# Mutating a minibinder against a DUF2505 protein

The target is a DUF2505 domain-containing protein from Actinomycetes, and the sequence used may be just one domain of it.

Target sequence: MKIERSMHNDIPLADLFEMICTLAYQERKCLDAGALSHEVSVTRTHDGAVVKAKRKMPTVGFPALLRKFVPSGVTSTETVTWGPPDADGARSADLHVHFHGTPASMNGTIRMVAEGAGSSVIVDAEFKAHVPLIAGKVEKIAAPIILGVIDAEDATAEAWARGVR

Starting binder, 63 residues: MVLRVVVVPGDKDPNMLLVTVWYSDENYKNYAVSASDYEEIVRKFGGEPSLEELASELARRYD

Computed backbone of the complex, before any changes:
């Protein structure tokens, strides 16, 4: 199932990358998304960064089919591996998410580019349920939930840019 | 020890059941079982198999 989002942020591109590399921002992102617990790390590389987040999300209010598999919450480990900037400062990252206790994963790319005086973040990923008989149904009902989390994370980025702590 | 069992009908063929058995949060098995075979298993244990009885019978038949 394709997971696609394009989001504008009133943050200059260089400042956006520095925000992403800020541990306090990464922790706020988890909390604002509703995480019951989180463990985050940011590791600077030569020209980029590796951002890891392990977090437990509540599943109260999930569709009944999904709650059968994750009745007390879902723990995921997200790894975002940022590459070097191009000539315009744009960056791409590999996105990998493992959903613990489930046969599901999400893989794709995140791009950040300049957009006017601010920036644009483009998520292009695929959510897969590696389960017989019901994979398509699970993917279809999970997609809007995943998009809702992405939208909440974008709201944190916008609030952070305005100085909300 | 069996932590949890979930049974759901197939998306394209509701006469096929997905049966998922968890032994821990990270250790689980998926079984694709016909409704008639599942009903036979349930009947073998008097209509109300324990989680361990169900998991053991699935393993015997399909592992």
């Amino acid at each position: 199932m394709k997971i696609e989002r394009s989001m504008h942020n009133d943050i200059p591109l260089a400042d956006l990358f520095e925000m992403i590399c800020t541990l306090a921002y990464q922790e706020r992102k988890c909390l604002d998304a509703g995480a019951l617990s989180h463990e985050v790390s940011v590791t600077r590389t030569h020209d980029g960064a590796v951002v890891k987040a392990k977090r437990k999300m509540p599943t109260v209010g999930f569709p009944a089919l999904l709650r059968k598999f994750v009745p007390s919450g879902v723990t995921s480990t997200e790894t975002v591996t940022w590459g070097p900037p191009d000539a315009d400062g744009a960056r791409s990252a590999d996105l990998h998410v493992h959903f613990h206790g489930t046969p599901a994963s999400m893989n794709g790319t995140i791009r950040m580019v300049a957009e006017g005086a601010g920036s644009s973040v483009i998520v292009d990923a695929e959510f897969k349920a590696h389960v017989p008989l019901i994979a398509g149904k699970v993917e279809k009902i999970a997609a809007p939930i995943i998009l809702g989390v992405i939208d909440a994370e974008d709201a944190t980025a916008e609030a952070w840019a305005r100085g909300v702590r | 020890m069996v932590l949890r069992v979930v049974v759901v009908p197939g998306d394209k063929d509701p006469n096929m059941l997905l049966v998922t058995v968890w032994y821990s949060d990270e250790n689980y098995k998926n079984y694709a079982v016909s409704a008639s075979d599942y009903e036979e298993i349930v009947r073998k244990f008097g209509g109300e198999p324990s989680l361990e009885e169900l998991a053991s019978e699935l393993a015997r038949r399909y592992d």

The site took in a helical patch of the target (L65, K68 and F69), a loop from H100 to P103 with the strand residue H98 nearby, and a largely hydrophobic loop from H130 to I134, followed by helical K137. The binder faced it with three strands and their connecting loops.

Nobody measured binding here, so every structure and effect below is a computed prediction. Each variant was built on the best design up to that point, the working design, and compared with it.

## E26G

Predicted affinity for E26G came out lower. In the starting design, the binder's loop residue E26 hydrogen-bonded to target H100 and packed against it. Glycine has no side chain for either job and also makes a loop more flexible. Either could explain the loss, but the variant's position on the target was too uncertain to tell.

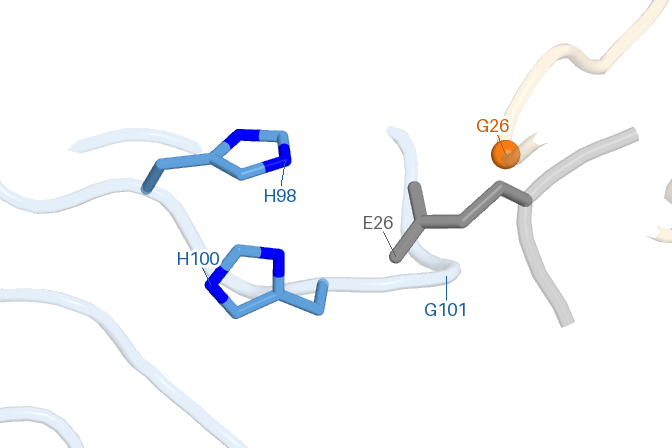
E26G beside target H98, H100 and G101, with the old side chain in gray, the new one in orange and target residues in blue. Each close-up shows one of several predicted models, with close polar atoms joined by dashes; the discussion ignores those that don't recur across predictions.

## D11F and K12R

It would seem that D11F with K12R left predicted affinity much lower. Both sit in a binder loop, where D11 made a backbone-to-backbone hydrogen bond with target L133 and packed on K137, while K12 only grazed L133. No dependable complex emerged. Trading a small acid for an aromatic ring beside a lysine is the more drastic change, but the two mutations could not be judged separately.

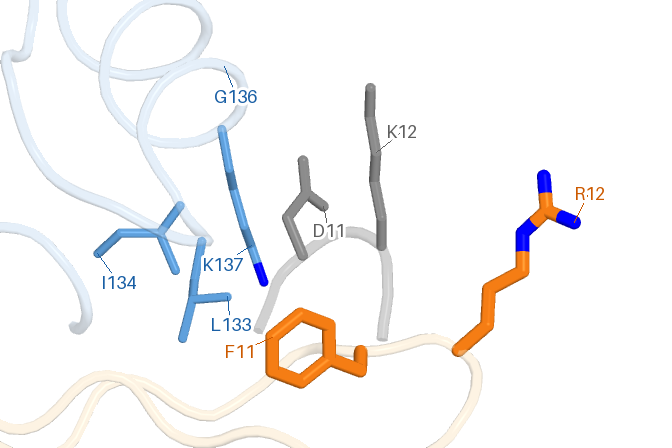
D11F and K12R laid onto the earlier design's pose, with target L133, I134, G136 and K137.

## D11S and E26S

According to the structural model, D11S with E26S sharply decreased binding. This pair removed two binder carboxylates, one beside target K137 and one bonded to H100, and the docking became unreliable. Serine is polar, but it is uncharged and has little reach, so either loop might have lost its hold.

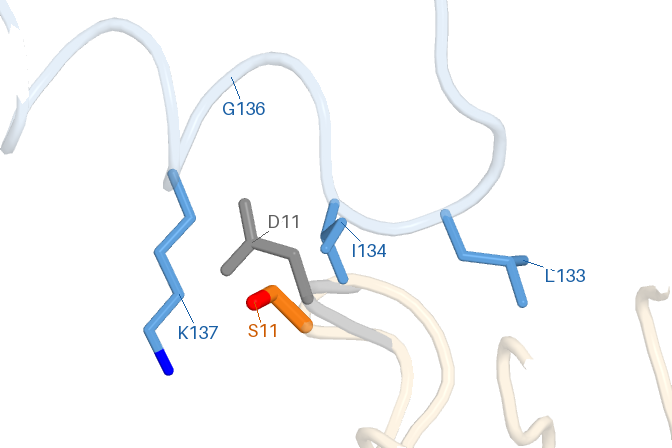
D11S laid onto the earlier design's pose, near target L133, I134, G136 and K137.

## G10N

Carrying G10N, the binder was predicted to bind far more weakly than the working design. Its loop residue G10 had only brushed target L133 and I134, and the variant had no clear placement, so contacts do not explain the drop. Glycine may have allowed a close approach or a backbone shape that positioned the neighboring D11.

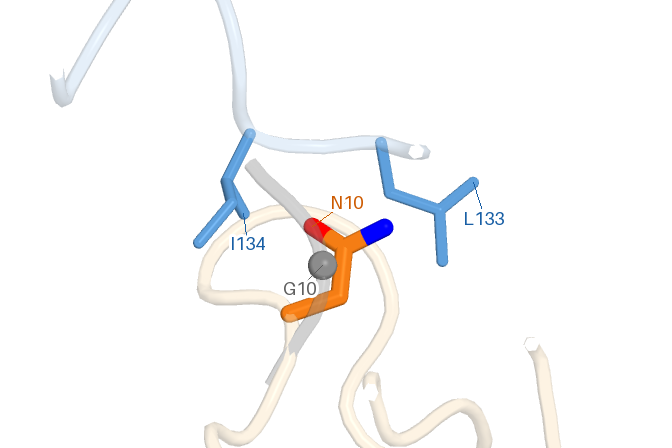
G10N next to target L133 and I134.

## M16S

M16S registered a steep fall in computed affinity. M16, on the binder's second strand, had packed against target L133. Methionine offers a long, flexible, nonpolar surface that suits a leucine partner. The small, polar serine probably left that leucine less covered, although the new arrangement could not be established.

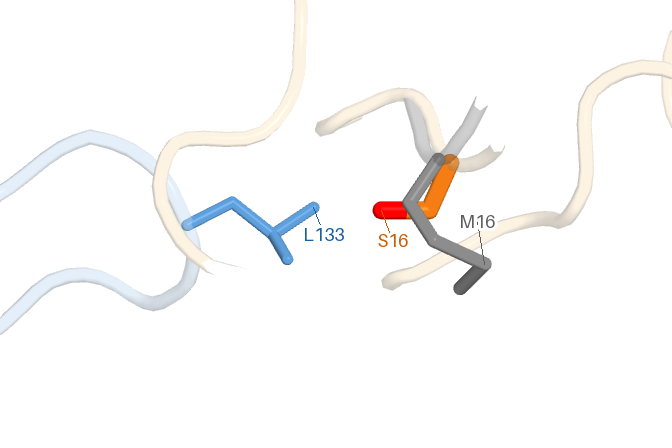
M16S laid onto the earlier design's pose, beside target L133.

## R4V

R4V appeared to leave predicted affinity much lower. From the binder's first strand, R4 had hydrogen-bonded to the backbone of target K68 and F69 and packed on P71. Valine suits a strand, but its short side chain cannot donate hydrogen bonds to backbone carbonyls. That may be why no convincing complex was found.

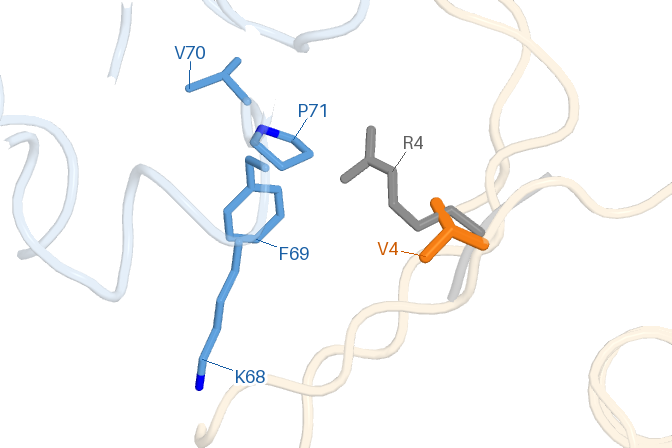
R4V laid onto the earlier design's pose, with target K68, F69, V70 and P71.

## E26K and Y28A

In the model, E26K with Y28A greatly decreased binding. Y28, on the binder's third strand, had lain across target G101, T102 and P103 and hydrogen-bonded to the T102 backbone. Alanine removed that ring, while lysine reversed the charge facing H100. With two contacts altered and no trustworthy structure, the loss could not be assigned to either mutation.

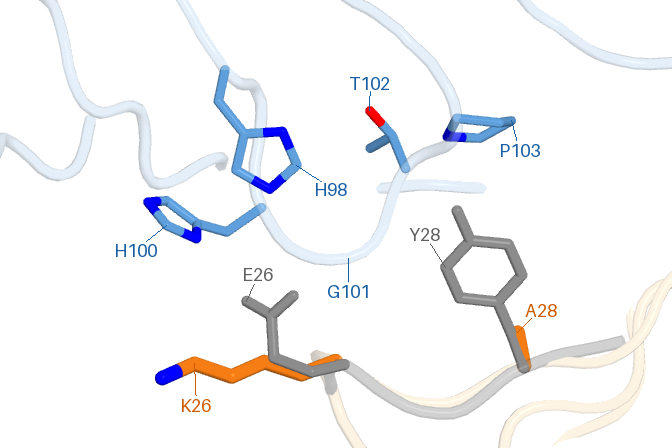
Y28A and E26K laid onto the earlier design's pose, with target H98, H100, G101, T102 and P103.

## Y28Q

With Y28Q alone, the binder fell behind the working design in predicted binding, and its placement was uncertain. Glutamine can still form hydrogen bonds, but it lacks the broad, flat face that tyrosine laid on target G101 to P103. Glycine and proline often pack well against aromatic rings, which suggests that the ring was the important loss.

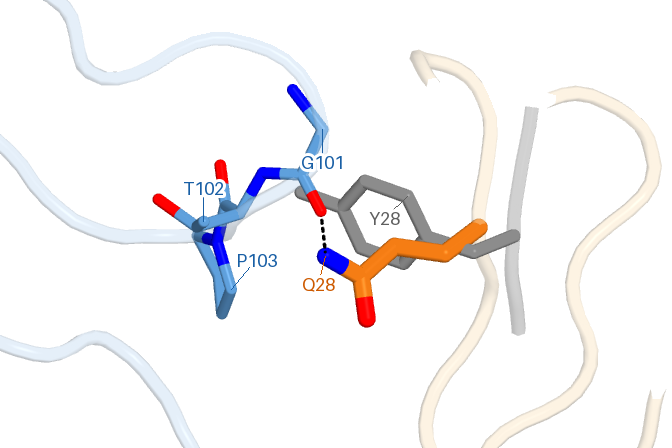
Y28Q against target G101, T102 and P103.

## D11Q

The affinity prediction for D11Q was down by a large margin, with no well-defined complex. This time binder position 11 changed on its own. Glutamine could in principle keep the backbone bond to target L133, so the result pointed to the side chain. Aspartate's negative charge near K137, or its ability to shape a tight loop, may have been needed.

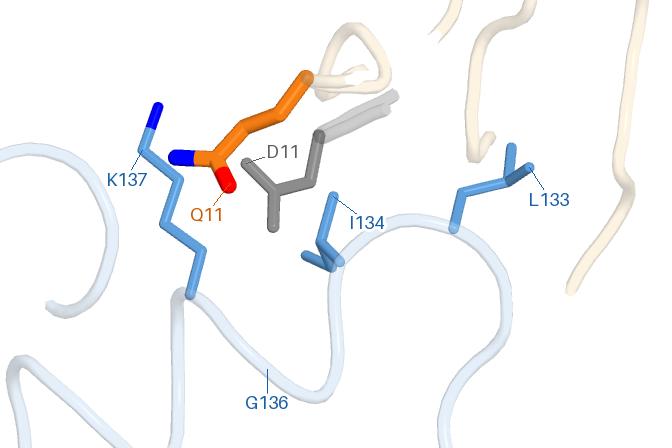
D11Q laid onto the earlier design's pose, near target L133, I134, G136 and K137.

## R4I

It would seem that R4I also left modelled affinity far lower. Isoleucine offers more nonpolar surface than valine for target P71, yet the binder again found no reliable position. Both replacements lacked arginine's reach, charge and hydrogen bonds to the K68 and F69 backbone, and extra hydrophobic bulk apparently could not compensate.

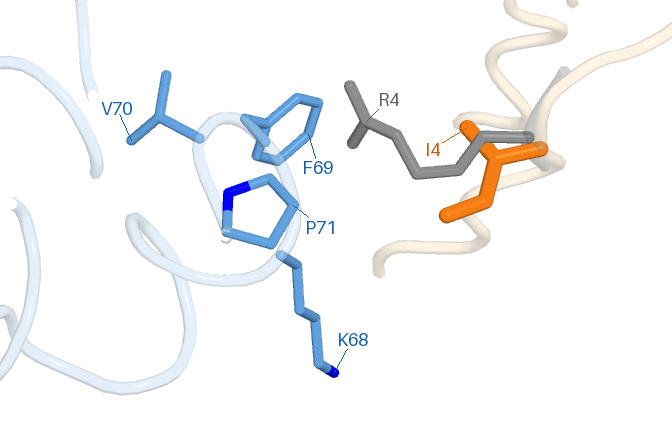
R4I laid onto the earlier design's pose, with target K68, F69, V70 and P71.

## M16V

According to the prediction, M16V decreased binding heavily. Valine kept this binder strand position hydrophobic, but the contact with target L133 could no longer be confirmed. Serine and valine differ in polarity and are both much shorter than methionine, so reach is the simplest explanation covering both.

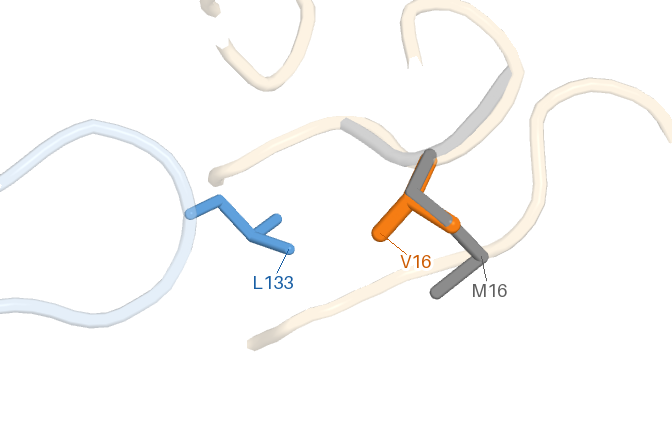
M16V laid onto the earlier design's pose, beside target L133.

## Y28W

Carrying Y28W, the binder improved in predicted binding, and this variant became the working design. Tryptophan packed on target G101, T102 and P103, as tyrosine had. The hydrogen bond to the T102 backbone disappeared, as did the packing of binder E26 on H100. A gain despite those losses, set beside the glutamine result, suggests that this loop favored aromatic surface over that hydrogen bond.

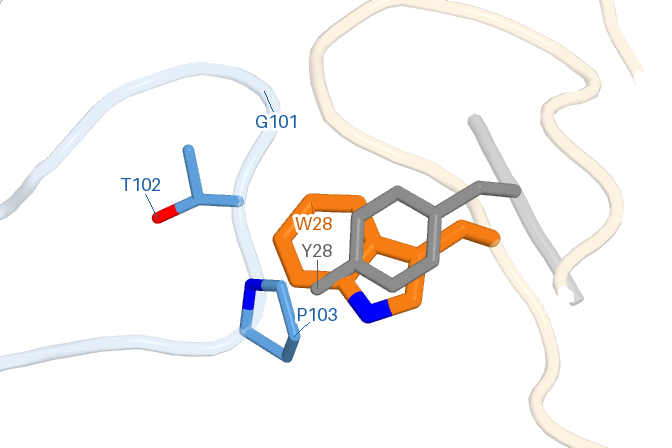
Y28W against target G101, T102 and P103.

## D11A

D11A, made on the W28 design, came back with predicted affinity sharply down. Alanine kept the backbone atoms that had bonded to target L133 but removed the carboxylate near K137, and the complex became uncertain. Since the longer glutamine had also fared badly, size alone seemed an unlikely cause. Aspartate's charge or loop geometry fits both results.

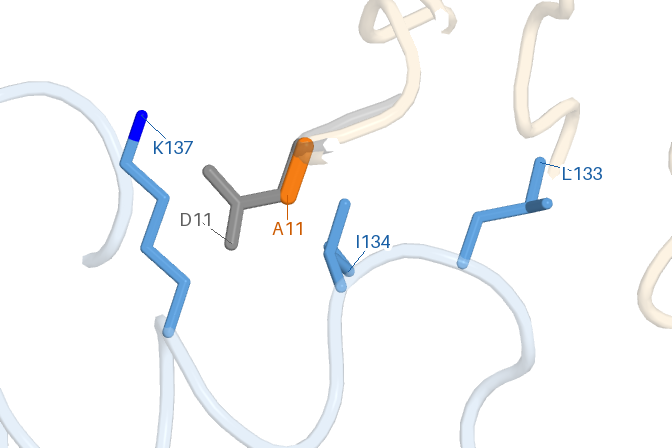
D11A near target L133, I134 and K137.

## R4K and L17T

R4K with L17T appeared to raise predicted affinity, and both were carried forward. Binder K4 kept the hydrogen bond to the target's F69 backbone and exchanged the one to K68 for one to G101, linking two parts of the site. Unlike valine or isoleucine, lysine remains a long, positively charged donor. On the second strand, T17 made only glancing contact with L133, as L17 had.

Elsewhere, binder W22 gained packing on target G101 and T102 while W28 lost it, and D11 gained packing on I134. Neither mutation was tested alone, so the credit belongs to the pair.

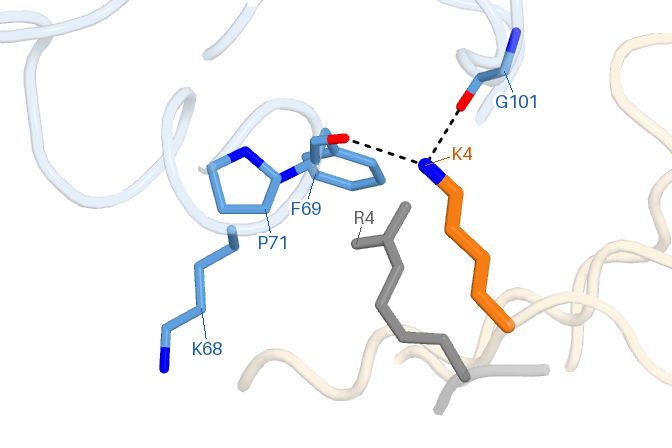
R4K with target K68, F69, P71 and G101.

## G10Y

The model indicated that G10Y strongly decreased binding. A tyrosine in this binder loop might look like a partner for the hydrophobic target residues L133 and I134, but no credible complex formed. Together with the asparagine result, this suggested too little room or a backbone that needed glycine.

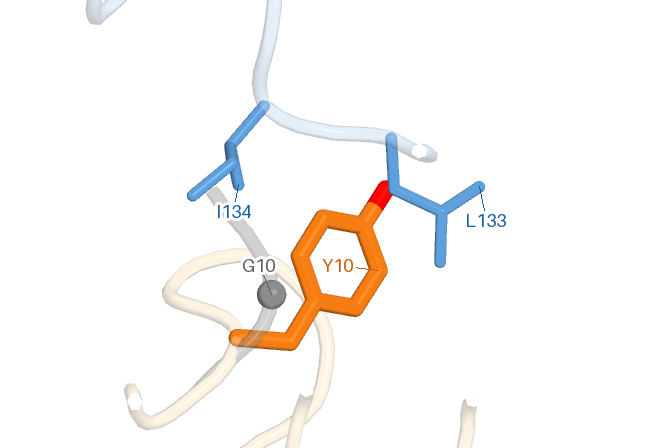
G10Y next to target L133 and I134.

## A32Y

With A32Y, the binder was badly impaired in computed binding relative to the working design. A32, on its third strand, had packed on target P132 and L133. A methyl group makes contact only at close range, so a tyrosine ring may have pushed the surfaces apart. The variant's placement was too doubtful to confirm a clash.

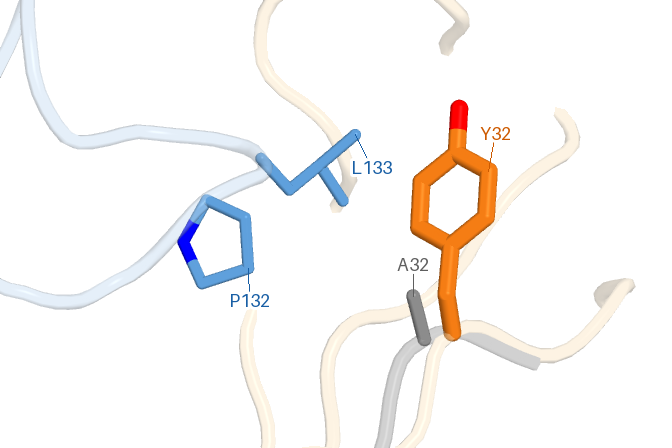
A32Y against target P132 and L133.

## G10W

Predicted affinity for G10W was far down. The largest side chain replaced a binder glycine that had only skimmed target L133 and I134, and the docking was again unresolved. Polar and aromatic replacements had now fared alike, consistent with a constraint on space or loop shape.

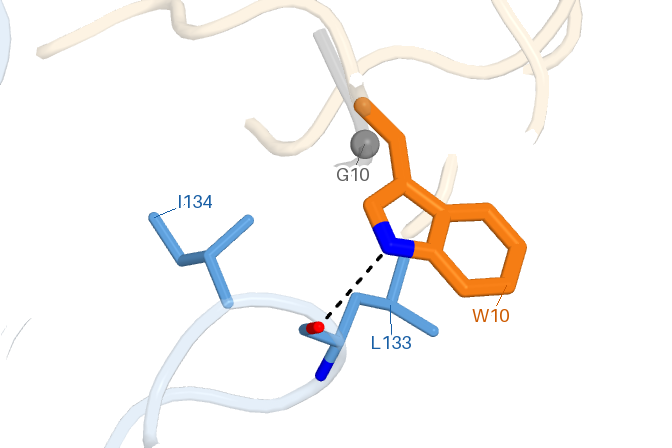
G10W next to target L133 and I134.

## T20V

It would seem that T20V left predicted affinity higher, and it joined the working design. On the binder's second strand, both the old and new residues touched target F69 and V131 only lightly, so contacts do not account for the gain. Valine has nearly threonine's shape, with a methyl replacing the hydroxyl. It may have suited those nonpolar neighbors better or steadied the strand.

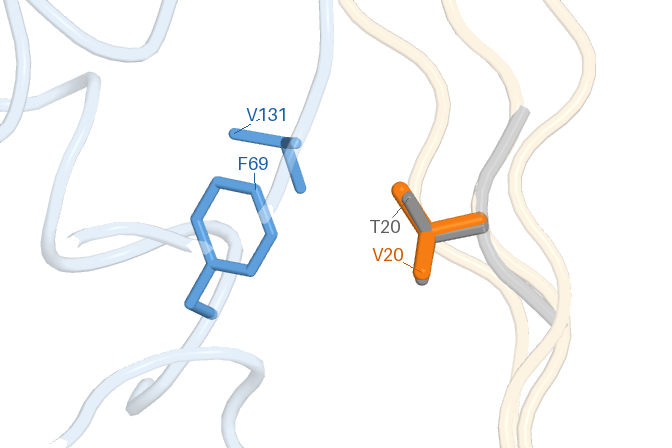
T20V near target F69 and V131.

## What the predictions favor at this site

The best design overall carried R4K, L17T, T20V and Y28W. Its predicted binding was far better than the starting design's, and its interface was modelled with confidence.

Final sequence: MVLKVVVVPGDKDPNMTLVVVWYSDENWKNYAVSASDYEEIVRKFGGEPSLEELASELARRYD

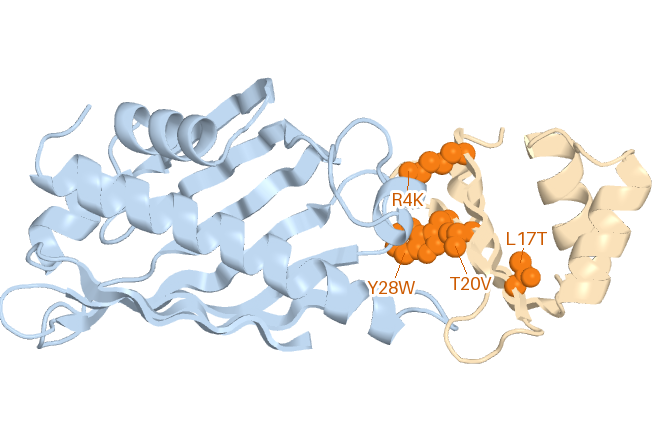
The whole final complex, with the target in pale blue, the binder in pale orange and side chains that differ from the start as orange spheres.

The predictions favor a nonpolar strand face against the target's hydrophobic residues. In the final model, binder V6 and V8 covered the helical patch, L18 packed on V131, P132 and I134, and M16 and A32 met L133. Position 16 appears to need length and position 32 a small side chain, while valine was preferred to threonine at 20. Binder W22 spanned target F69 and G101 to P103, and W28 rested on P103, a position where a large aromatic was favored. V6, V8, L18 and W22 were never mutated, so their roles rest on the structure alone.

Around that face, the predictions favor a long, positive hydrogen-bond donor at binder position 4, facing the target backbone at F69 and G101. They also favor glycine at 10 and aspartate at 11, which in the final model bonded to the L133 backbone and formed a salt bridge with K137. Binder N30, also untested, hydrogen-bonded to the H130 backbone. E26 ended up against H98 and seems worth keeping, though only glycine was tried there alone.

The changes to avoid, going by these predictions, are branched hydrophobics at binder position 4, replacing G10 or D11, short side chains at 16, glycine at 26, losing the aromatic ring at 28 and a bulky ring at 32.